Redesigning a four-helix minibinder against an arginine-rich, hydrophobic protein surface

The target is a mycothiol-dependent maleylpyruvate isomerase metal-binding domain-containing protein from Actinomycetes. The chosen site poses a mixed chemical problem: an oily helical surface lies among several arginines, so a binder must cover greasy side chains while answering positive charge. The structures here are models, and every statement about binding is a prediction drawn from the computed interface, not a measurement.

Target sequence: MTGTRDDVDVRVERERARLFSVLEGLDDAGWRTPSLCAGWSVRDLAVHLLMPYELSMPRFLALLARSRFSFDRTADRWARTDRRSPAEVVAALRDTEHRTFQAGPGAPPEAPLSHLVIHAQDVYRPLGVPSPTDPDDARIALDQLTGRRSLAPGLLDGLAFTATDTTWRYGTGLPVSGPATALLTTLAGRPAALDDLTGEGVPEARARLRSAAT
Starting minibinder, 94 residues: GIVMEKMNRLVDALVELRDALKRYPPDSPEVKRIMRKVYGLEDEVADYVADMPEDEVVREFEEWYDSLSEDEREELKEVIHLYIVLDEKYGRDR

The two are predicted to dock like this:
């Protein structure tokens, strides 16, 4: 099966199956485990995955206004005010198969995959689960992420990133190499994944990400 | 209501921002001036809703949204997405 953009839905479905199986296996302590998203438990992050499917435009703007138009605080309020049980959250996540991912005009068709794959790593790593994510799905997310400003200015300067399990390279300079999922998690701003990377550029990458973690 | 008036002014500023971006770079003085206008209007909305119960805020926003035509709702979605992308690129908010 080719990894064309027309296959995004298939890739989303496969990652959903892996992630939701992990979530269904958790006890209460597992759900309370801190995710790689600072301040969010695994439960909070699972609720966040529902946001682009469940939050209508007027409700989104209302929450945004209450959070003084901070997108980060809006997402935090959404996650923290949810009162569903873990079982109800997983059921809602499975139901998103029948819903449209709410992305604005001009959003790339890969946005649902990138959002899911990035946040799946935020669950797998803290739980000690070796990432089951297809390296080529991580590559797609990496391509989208490096085209976005969500990376801090200068984060990539003077560093050469190379995936060891898929065909992906980015930048020039001091080498940073390893699994595509670890590169993705690192570039998404989560320095814990640097433990799976090697190369002369790793100390510099860690220093740049340390301020975002505090 | 008051949300309707304040949000209509904010959306007008976001439309102005979209139109300016057709002519000027995002980091230009022209776009920065409009962004400051947008931030001021955001603060007016935020100040108005700051102490309201959340369910009341949601109802006022739903009433405002329901008052928009389909064309206005589509324009709103376009300018909100544009603003999110622009603010991510040049963001002062966190």
């Amino acid at each position: 099966m080719t990894g064309t953009r027309d296959d995004v839905d298939v890739r989303v479905e496969r990652e959903r199956a892996r992630l939701f199986s992990v979530l269904e296996g958790l006890d209460d302590a597992g759900w309370r485990t801190p995710s790689l998203c600072a301040g969010w438990s695994v439960r909070d992050l699972a609720v966040h995955l529902l946001m682009p499917y469940e939050l209508s435009m007027p409700r989104f703007l209302a929450l945004l206004a209450r959070s003084r138009f901070s997108f980060d605080r809006t997402a935090d309020r959404w996650a923290r005010t949810d009162r569903r049980s873990p079982a109800e959250v997983v059921a809602a996540l499975r139901d998103t198969e029948h819903r449209t991912f709410q992305a604005g005009p001009g959003a790339p068709p890969e946005a649902p995959l990138s959002h899911l794959v990035i946040h799946a790593q935020d669950v797998y790593r803290p739980l000690g689960v070796p990432s089951p994510t297809d390296p080529d799905d991580a590559r797609i997310a990496l391509d989208q992420l490096t085209g976005r400003r969500s990376l801090a200015p200068g984060l990539l300067d003077g560093l050469a990133f190379t995936a060891t399990d898929t065909t992906w390279r980015y930048g020039t300079g001091l080498p940073v190499s390893g699994p595509a999922t670890a590169l993705l998690t690192t570039l998404a701003g989560r320095p814990a994944a640097l433990d799976d990377l090697t190369g002369e550029g790793v100390p510099e990458a860690r220093a740049r990400l340390r301020s975002a973690a505090t | 209501g008051i949300v309707m008036e304040k949000m209509n002014r904010l959306v007008d500023a976001l439309v102005e921002l979209r139109d300016a971006l057709k002519r000027y770079p995002p980091d230009s003085p022209e776009v920065k001036r409009i962004m400051r206008k947008v931030y001021g209007l955001e603060d007016e909305v935020a100040d108005y809703v700051a102490d309201m119960p959340e369910d009341e805020v949601v109802r006022e926003f739903e009433e405002w949204y329901d008052s928009l035509s389909e064309d206005e709702r589509e324009e709103l979605k376009e300018v909100i997405h544009l603003y999110i992308v622009l603010d991510e690129k040049y963001g002062r908010d966190r």

At the site, the target's Leu61, Ala62 and Ala65 form a hydrophobic helical face, Arg66, Arg68 and Phe69 sit at one end, and a loop carries Arg148 and Arg149. In the starting model, helix 2 of the binder faced Arg68 and Phe69, helix 3 covered the hydrophobic face, and helix 4 ran towards the arginine loop. This design was the first template.

The first step made the edits Asp87→Ala/Gly91→Asp on helix 4, where neither original residue had a steady target contact. Binding was predicted to be essentially unchanged, and the template stayed. Ala87 gained a contact with Phe71, while Asp91 reached nothing steadily, so little had been lost or won.

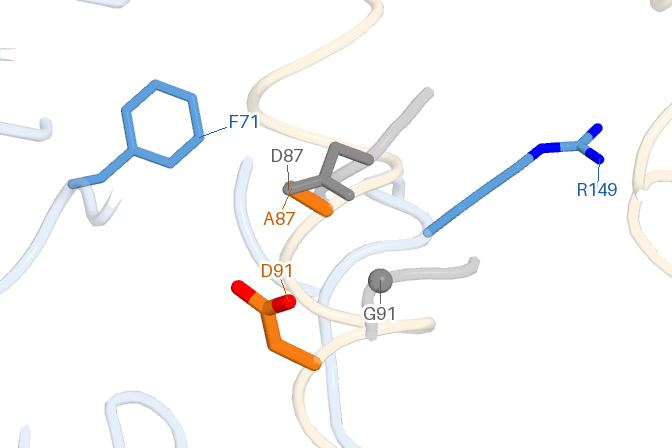
Asp87→Ala and Gly91→Asp near target Phe71 and Arg149, with old side chains gray, new ones orange and target residues blue. Dashes in these pictures mark polar contacts in a single prediction; the text counts only contacts that most of the models share.

Next came Asp47→Ala/Phe61→Trp. Asp47 on helix 2 formed a salt bridge with Arg68, and Phe61 on helix 3 sat against Leu61, Ala62 and Ala65. No clear change in binding was predicted, and neither edit was kept. Ala47 lost the salt bridge, but Asp43 still paired with Arg68, which may have softened the loss. Trp61, also a large aromatic, held all three of Phe61's contacts.

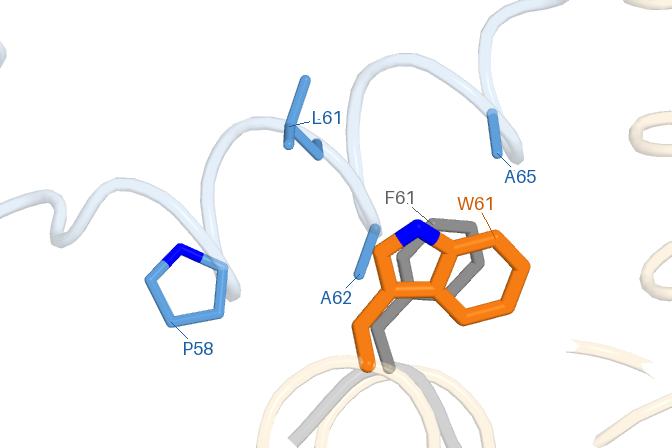
Phe61→Trp beside target Pro58, Leu61, Ala62 and Ala65.

Four helix 4 edits followed: Lys77→Ala/Glu88→Arg/Lys89→Tyr/Tyr90→Gln. Lys77 had lain against Met57 and Lys89 against Arg149, while Glu88 and Tyr90 made only faint contacts with the arginine loop. The combination was predicted to bind about as well as the template, which was retained. Arg88 formed a salt bridge with Asp72, as opposite charges allow, and Tyr89 still covered Arg149, but Ala77 kept only a weak touch on Met57.

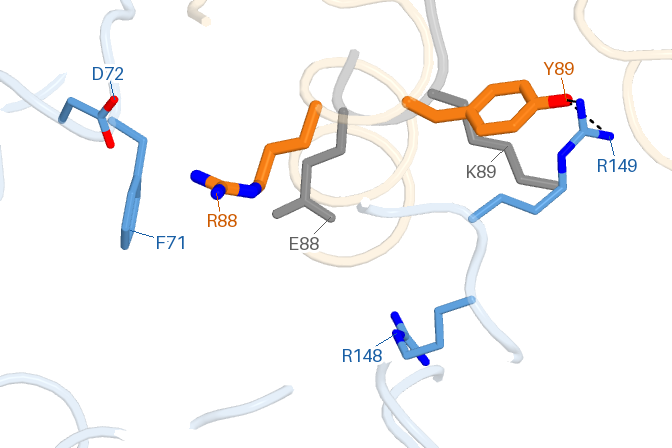
Lys89→Tyr and Glu88→Arg near target Phe71, Asp72, Arg148 and Arg149.

In the next step, Val49→Trp/Lys89→Glu altered helix 2, where Val49 touched Ala65 and Arg66, and the Arg149 contact on helix 4. Predicted binding again held level, so the template did not change. Trp49 kept only a faint contact with Arg66. Glu89 stayed against Arg149 but formed no salt bridge in the model, so its favorable charge brought no visible pairing.

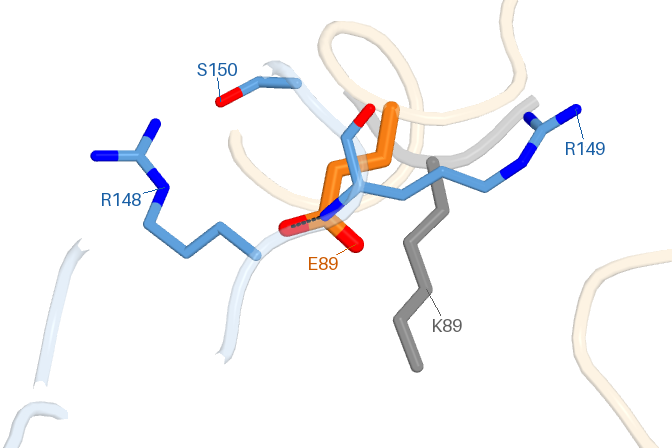
Lys89→Glu near target Arg148, Arg149 and Ser150.

Glu54→Asp/Tyr65→Phe/Glu88→Asp/Arg94→Lys was then tried. On helix 3, Glu54 touched Leu63 and bridged to Arg77, and Tyr65 covered Met57 and Pro58; Glu88 and Arg94 had slight contacts. The model gave no meaningful difference in binding, and the edits were set aside. Asp54 switched its salt bridge to Arg66, keeping one charge pair, and Phe65 held both of Tyr65's contacts without the hydroxyl.

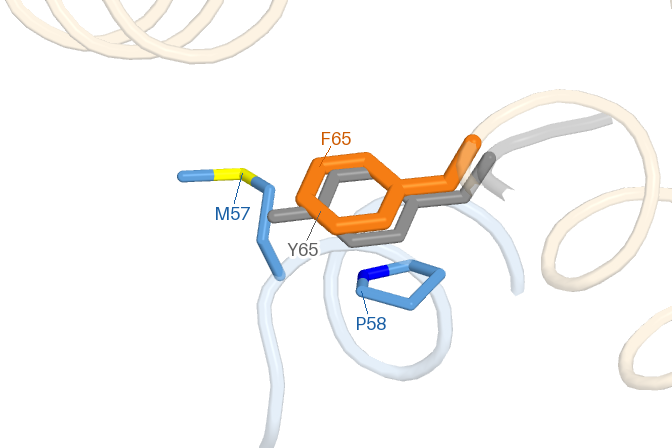
Tyr65→Phe beside target Met57 and Pro58.

The following step paired Glu42→Asn, on helix 2 against Phe69, with Val85→Glu, on helix 4 without a steady contact. Together they were predicted to strengthen binding, and both entered the template. Asn42 remained on Phe69, Glu85 came weakly near Arg149, and the unedited Tyr83 gained a contact with Phe69 and a hydrogen bond to its backbone. Glu85 probably suits the arginine loop by charge, but the two edits were not separated.

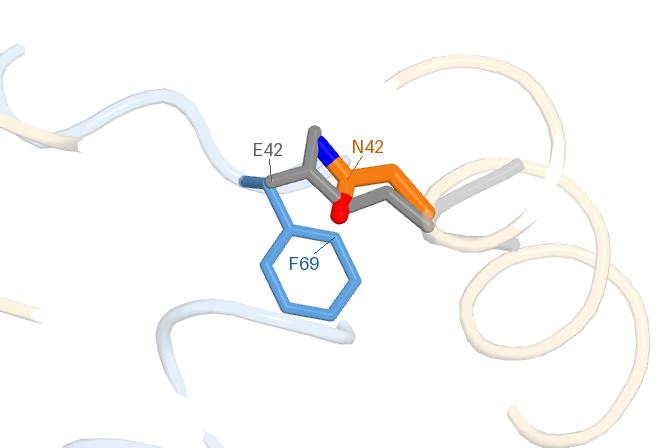
Glu42→Asn beside target Phe69.

On this new template, Ala46→Ser/Glu88→Arg was tested. Ala46 lay against Arg68, and Glu88 now sat close to the like-charged Asp72. Predicted binding did not move appreciably, and the template stood. Ser46 kept the Arg68 contact and added a hydrogen bond to the backbone of Ala65, while Arg88 bridged to Asp72. These added polar contacts were not matched by a predicted gain.

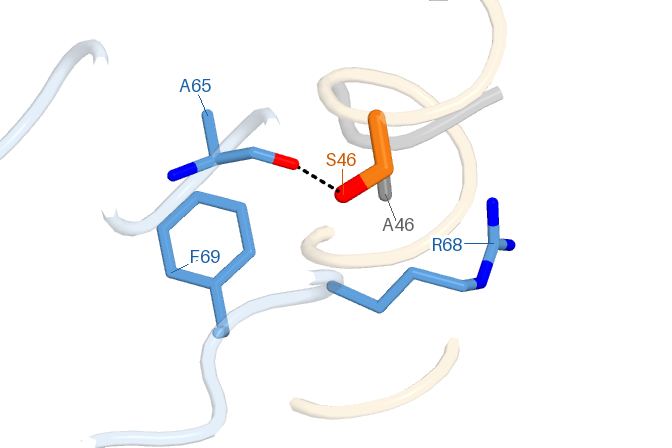
Ala46→Ser near target Ala65, Arg68 and Phe69.

Ala46→Ser returned with three helix 4 edits, Leu82→Glu/Leu86→Gln/Lys89→Tyr. Leu82 had only grazed Arg149, Leu86 had no steady contact, and Lys89 touched Pro153 and hydrogen-bonded to the backbone of Arg149. This set was predicted to strengthen binding, and all four edits joined the template. Glu82 formed a salt bridge with Arg149, Gln86 hydrogen-bonded to it, and Tyr89 covered Arg149 and Ser150. Polar and acidic groups around an arginine are a likely reason, though no single edit can be credited.

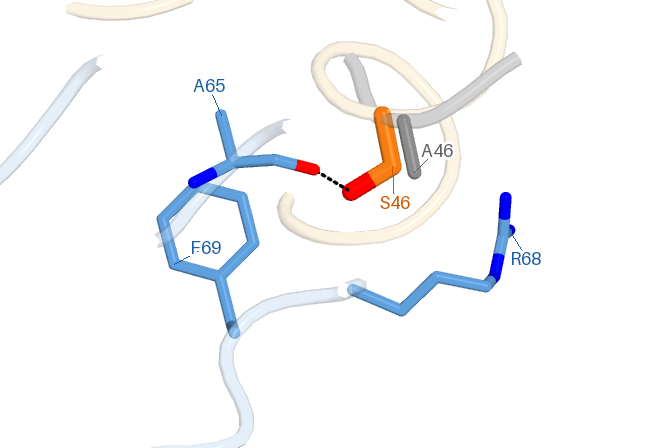
Ala46→Ser near target Ala65, Arg68 and Phe69, as modeled in this combination.

Glu54→Lys/His81→Tyr/Glu88→Asn/Arg92→Gln came next. Glu54 still bridged to Arg77, His81 touched Gly106 and Ala107, Glu88 now bridged to Arg148, and Arg92 made faint loop contacts. Binding was predicted to stay about level, leaving the template as it was. Lys54 and Asn88 gave up their salt bridges, while Tyr81 reached Met57, Ala103 and Gly104; these new contacts may have offset the losses.

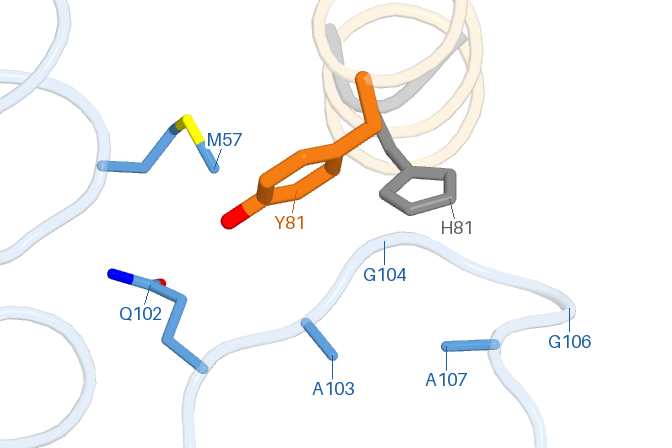
His81→Tyr near target Met57, Gln102, Ala103, Gly104, Gly106 and Ala107.

Asn42→Glu/Tyr89→Lys then reversed two carried edits, at the Phe69 contact and at the Arg149 and Ser150 contact. The pair was predicted to weaken binding and was rejected. Glu42 still touched Phe69, but Lys89 had no steady contact, and Tyr83 lost its hold on Phe69. A positive lysine beside an arginine-rich loop is a plausible liability, although the two reversals were not tested apart.

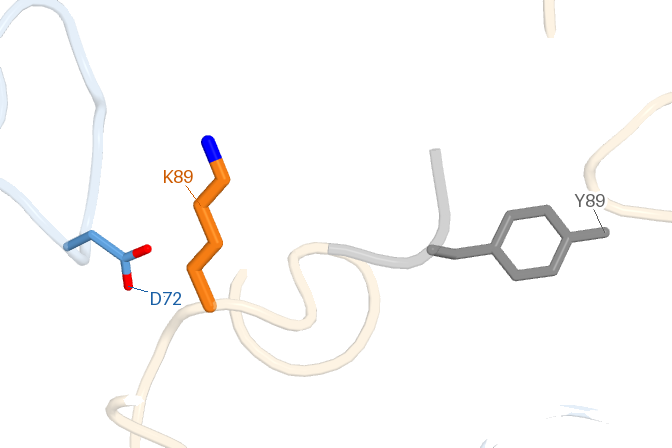
Tyr89→Lys near target Asp72, with the old binder laid onto the new pose.

Glu54→Asp/Tyr65→Phe was repeated on the current template, where Glu54 touched Leu63 and bridged to Arg77 and Tyr65 covered Met57 and Pro58. As before, predicted binding was nearly the same, and neither edit was adopted. Asp54 paired with Arg66 instead of Arg77, and Phe65 kept both contacts, so charge and aromatic cover both survived.

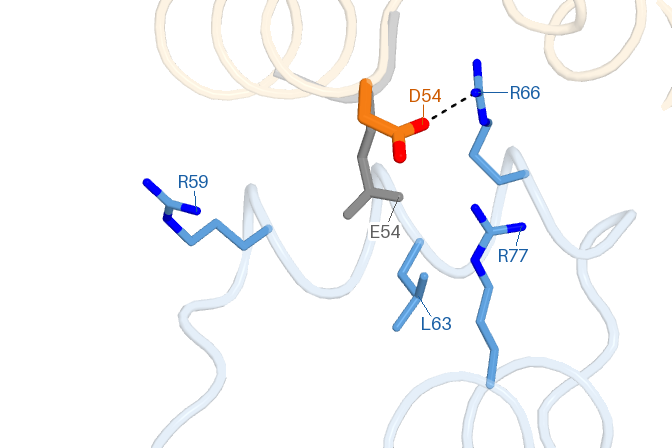
Glu54→Asp near target Arg59, Leu63, Arg66 and Arg77.

Another step combined Val45→Met/Phe61→Met/Gln86→Arg/Glu88→Gln. Val45 touched Phe69, Phe61 covered Pro58, Leu61, Ala62 and Ala65, Gln86 hydrogen-bonded to Arg149, and Glu88 bridged to Arg148. This combination was expected to bind less well, and the template was kept. Met61 lost Ala65, Arg86 put like charge near Arg149, and Gln88 lost its salt bridge. The charge clash is one likely contributor among several.

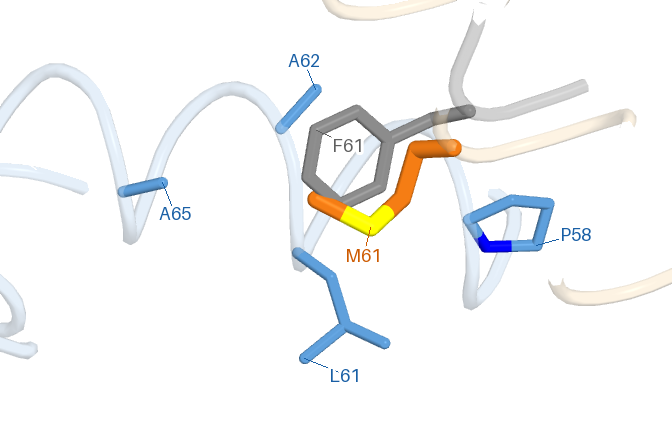
Phe61→Met beside target Pro58, Leu61, Ala62 and Ala65.

Asp43→Glu/Val49→Asp/Phe61→Val/Glu62→Val changed helices 2 and 3 together. Asp43 bridged to Arg68, Val49 touched Ala65 and Arg66, Phe61 covered its hydrophobic patch, and Glu62 lay on Pro58. Binding was predicted to weaken greatly, and nothing was carried forward. Glu43 kept its salt bridge and Asp49 gained one with Arg66, yet Val61 lost Pro58 and Ala65. Lost hydrophobic cover probably mattered, but the group hides each edit's share.

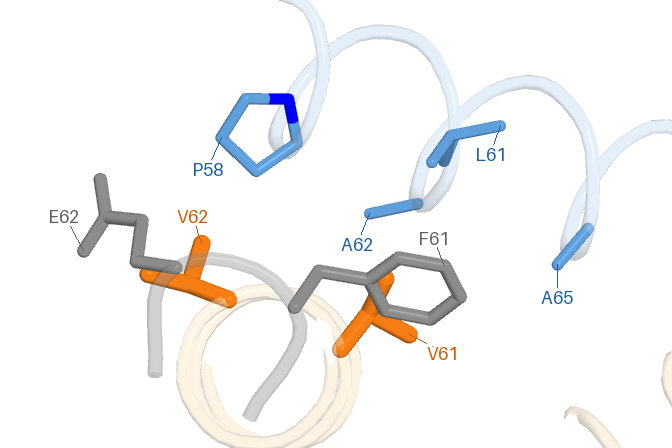
Phe61→Val and Glu62→Val beside target Pro58, Leu61, Ala62 and Ala65.

A smaller change, Ala50→Gly/Leu76→Met, involved a faint contact with Arg66 and a firm one with Leu61. The prediction showed no real shift, and the template remained. Gly50 lost its slight touch, but Met76, another hydrophobic side chain, still covered Leu61.

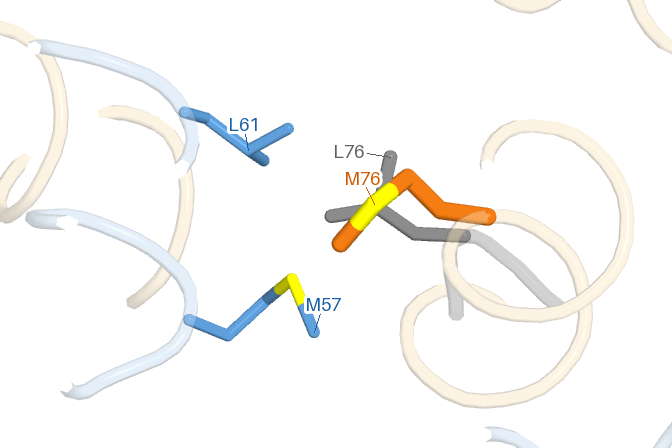
Leu76→Met near target Met57 and Leu61.

Glu62→Thr/Glu74→Tyr addressed two proline contacts, Glu62 with Pro58 and Glu74 with Pro105. Again binding was predicted to be about equal, and the edits were dropped. The shorter Thr62 made only a weak contact with Pro58, whereas Tyr74 stayed on Pro105.

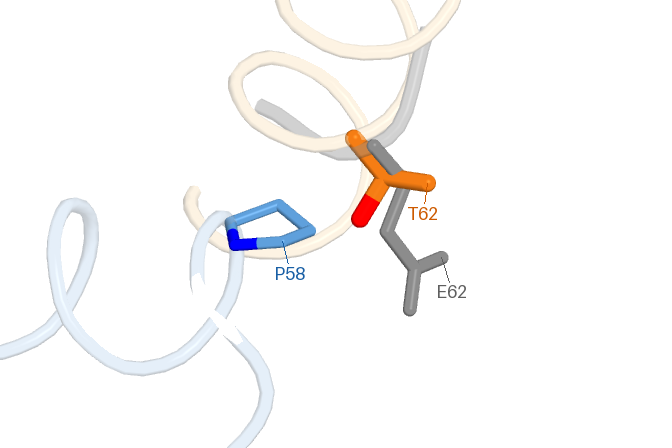
Glu62→Thr beside target Pro58.

Asn42→Val/Ser46→Ala/Val58→Ile/Tyr83→His followed. Asn42 touched Phe69, Ser46 held Arg68 and the backbone of Ala65, Val58 lay against Arg59, and Tyr83 held Phe69 by contact and hydrogen bond. The set was predicted to weaken binding, so the template stayed. The binder shifted in the model; Ala46 lost the hydrogen bond, His83 kept only a slight touch on Phe69, and two contacts from Glu82 and Glu85 to Arg149 vanished. The shift prevents a clear assignment of cause.

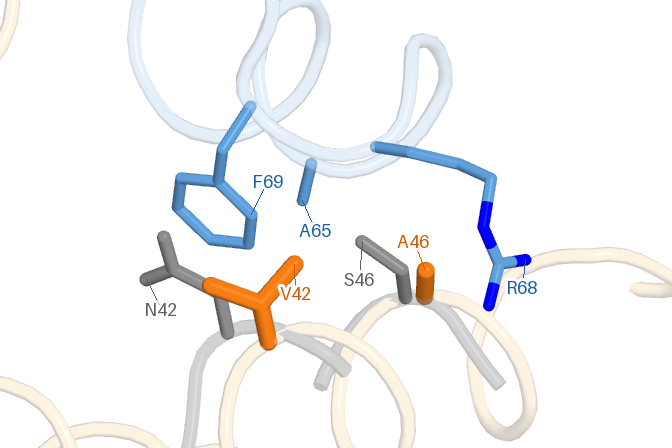
Ser46→Ala and Asn42→Val near target Ala65, Arg68 and Phe69.

Val45→Asp/Asp47→Tyr/Val49→Asp/Phe61→Met was also tried. Val45 touched Phe69, Asp47 bridged to Arg68, Val49 lay against Ala65 and Arg66, and Phe61 covered its four-residue patch. Weaker binding was predicted, and the edits were discarded. Asp45 and Tyr47 had no steady contacts, and Met61 lost Ala65. Placing a charged aspartate where valine had met Phe69 likely hurt, but the effects were not separated.

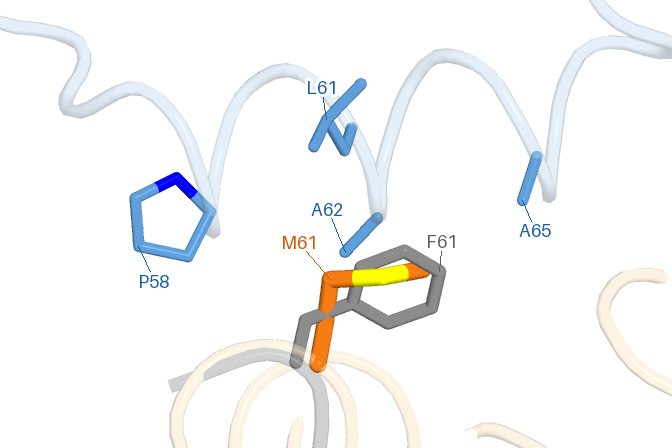
Phe61→Met beside target Pro58, Leu61, Ala62 and Ala65, as modeled in this combination.

The best design overall was therefore the template carrying Glu42→Asn, Ala46→Ser, Leu82→Glu, Val85→Glu, Leu86→Gln and Lys89→Tyr, which was predicted to bind better than the starting design.

Final minibinder: GIVMEKMNRLVDALVELRDALKRYPPDSPEVKRIMRKVYGLNDEVSDYVADMPEDEVVREFEEWYDSLSEDEREELKEVIHEYIEQDEYYGRDR

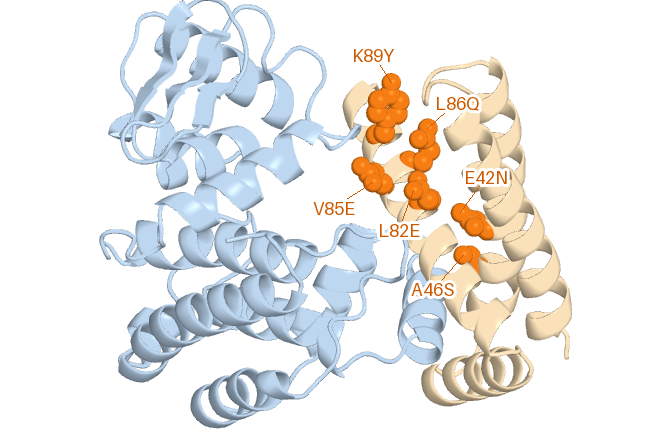
The whole final complex, with the target pale blue, the binder pale orange and the side chains that differ from the start shown as orange spheres.

For this target, the predictions favor a hydrophobic center with polar and acidic groups around it. At position 61, a large aromatic suits the patch of Leu61, Ala62 and Ala65: Phe and Trp held it, while Met and Val appeared only in weakened combinations. Position 76 needs a hydrophobic residue, Leu or Met, against Leu61, and position 65 accepts Tyr or Phe. Val45 is best left hydrophobic near Phe69, though the evidence against Asp, and against Met, comes from grouped edits.

Around Arg149, the favored set is Glu82, Glu85, Gln86 and Tyr89, with added positive charge at 86 or 89 best avoided. Near Phe69, Asn42 and Tyr83 are the safer choices. Position 54 is tolerant: Asp and even Lys brought no predicted loss in their combinations. Position 88 also accepted several side chains, and Ser46 adds a hydrogen bond whose separate value is unproven. Salt bridges alone do not secure a gain, and new ones did not rescue designs that also lost hydrophobic cover.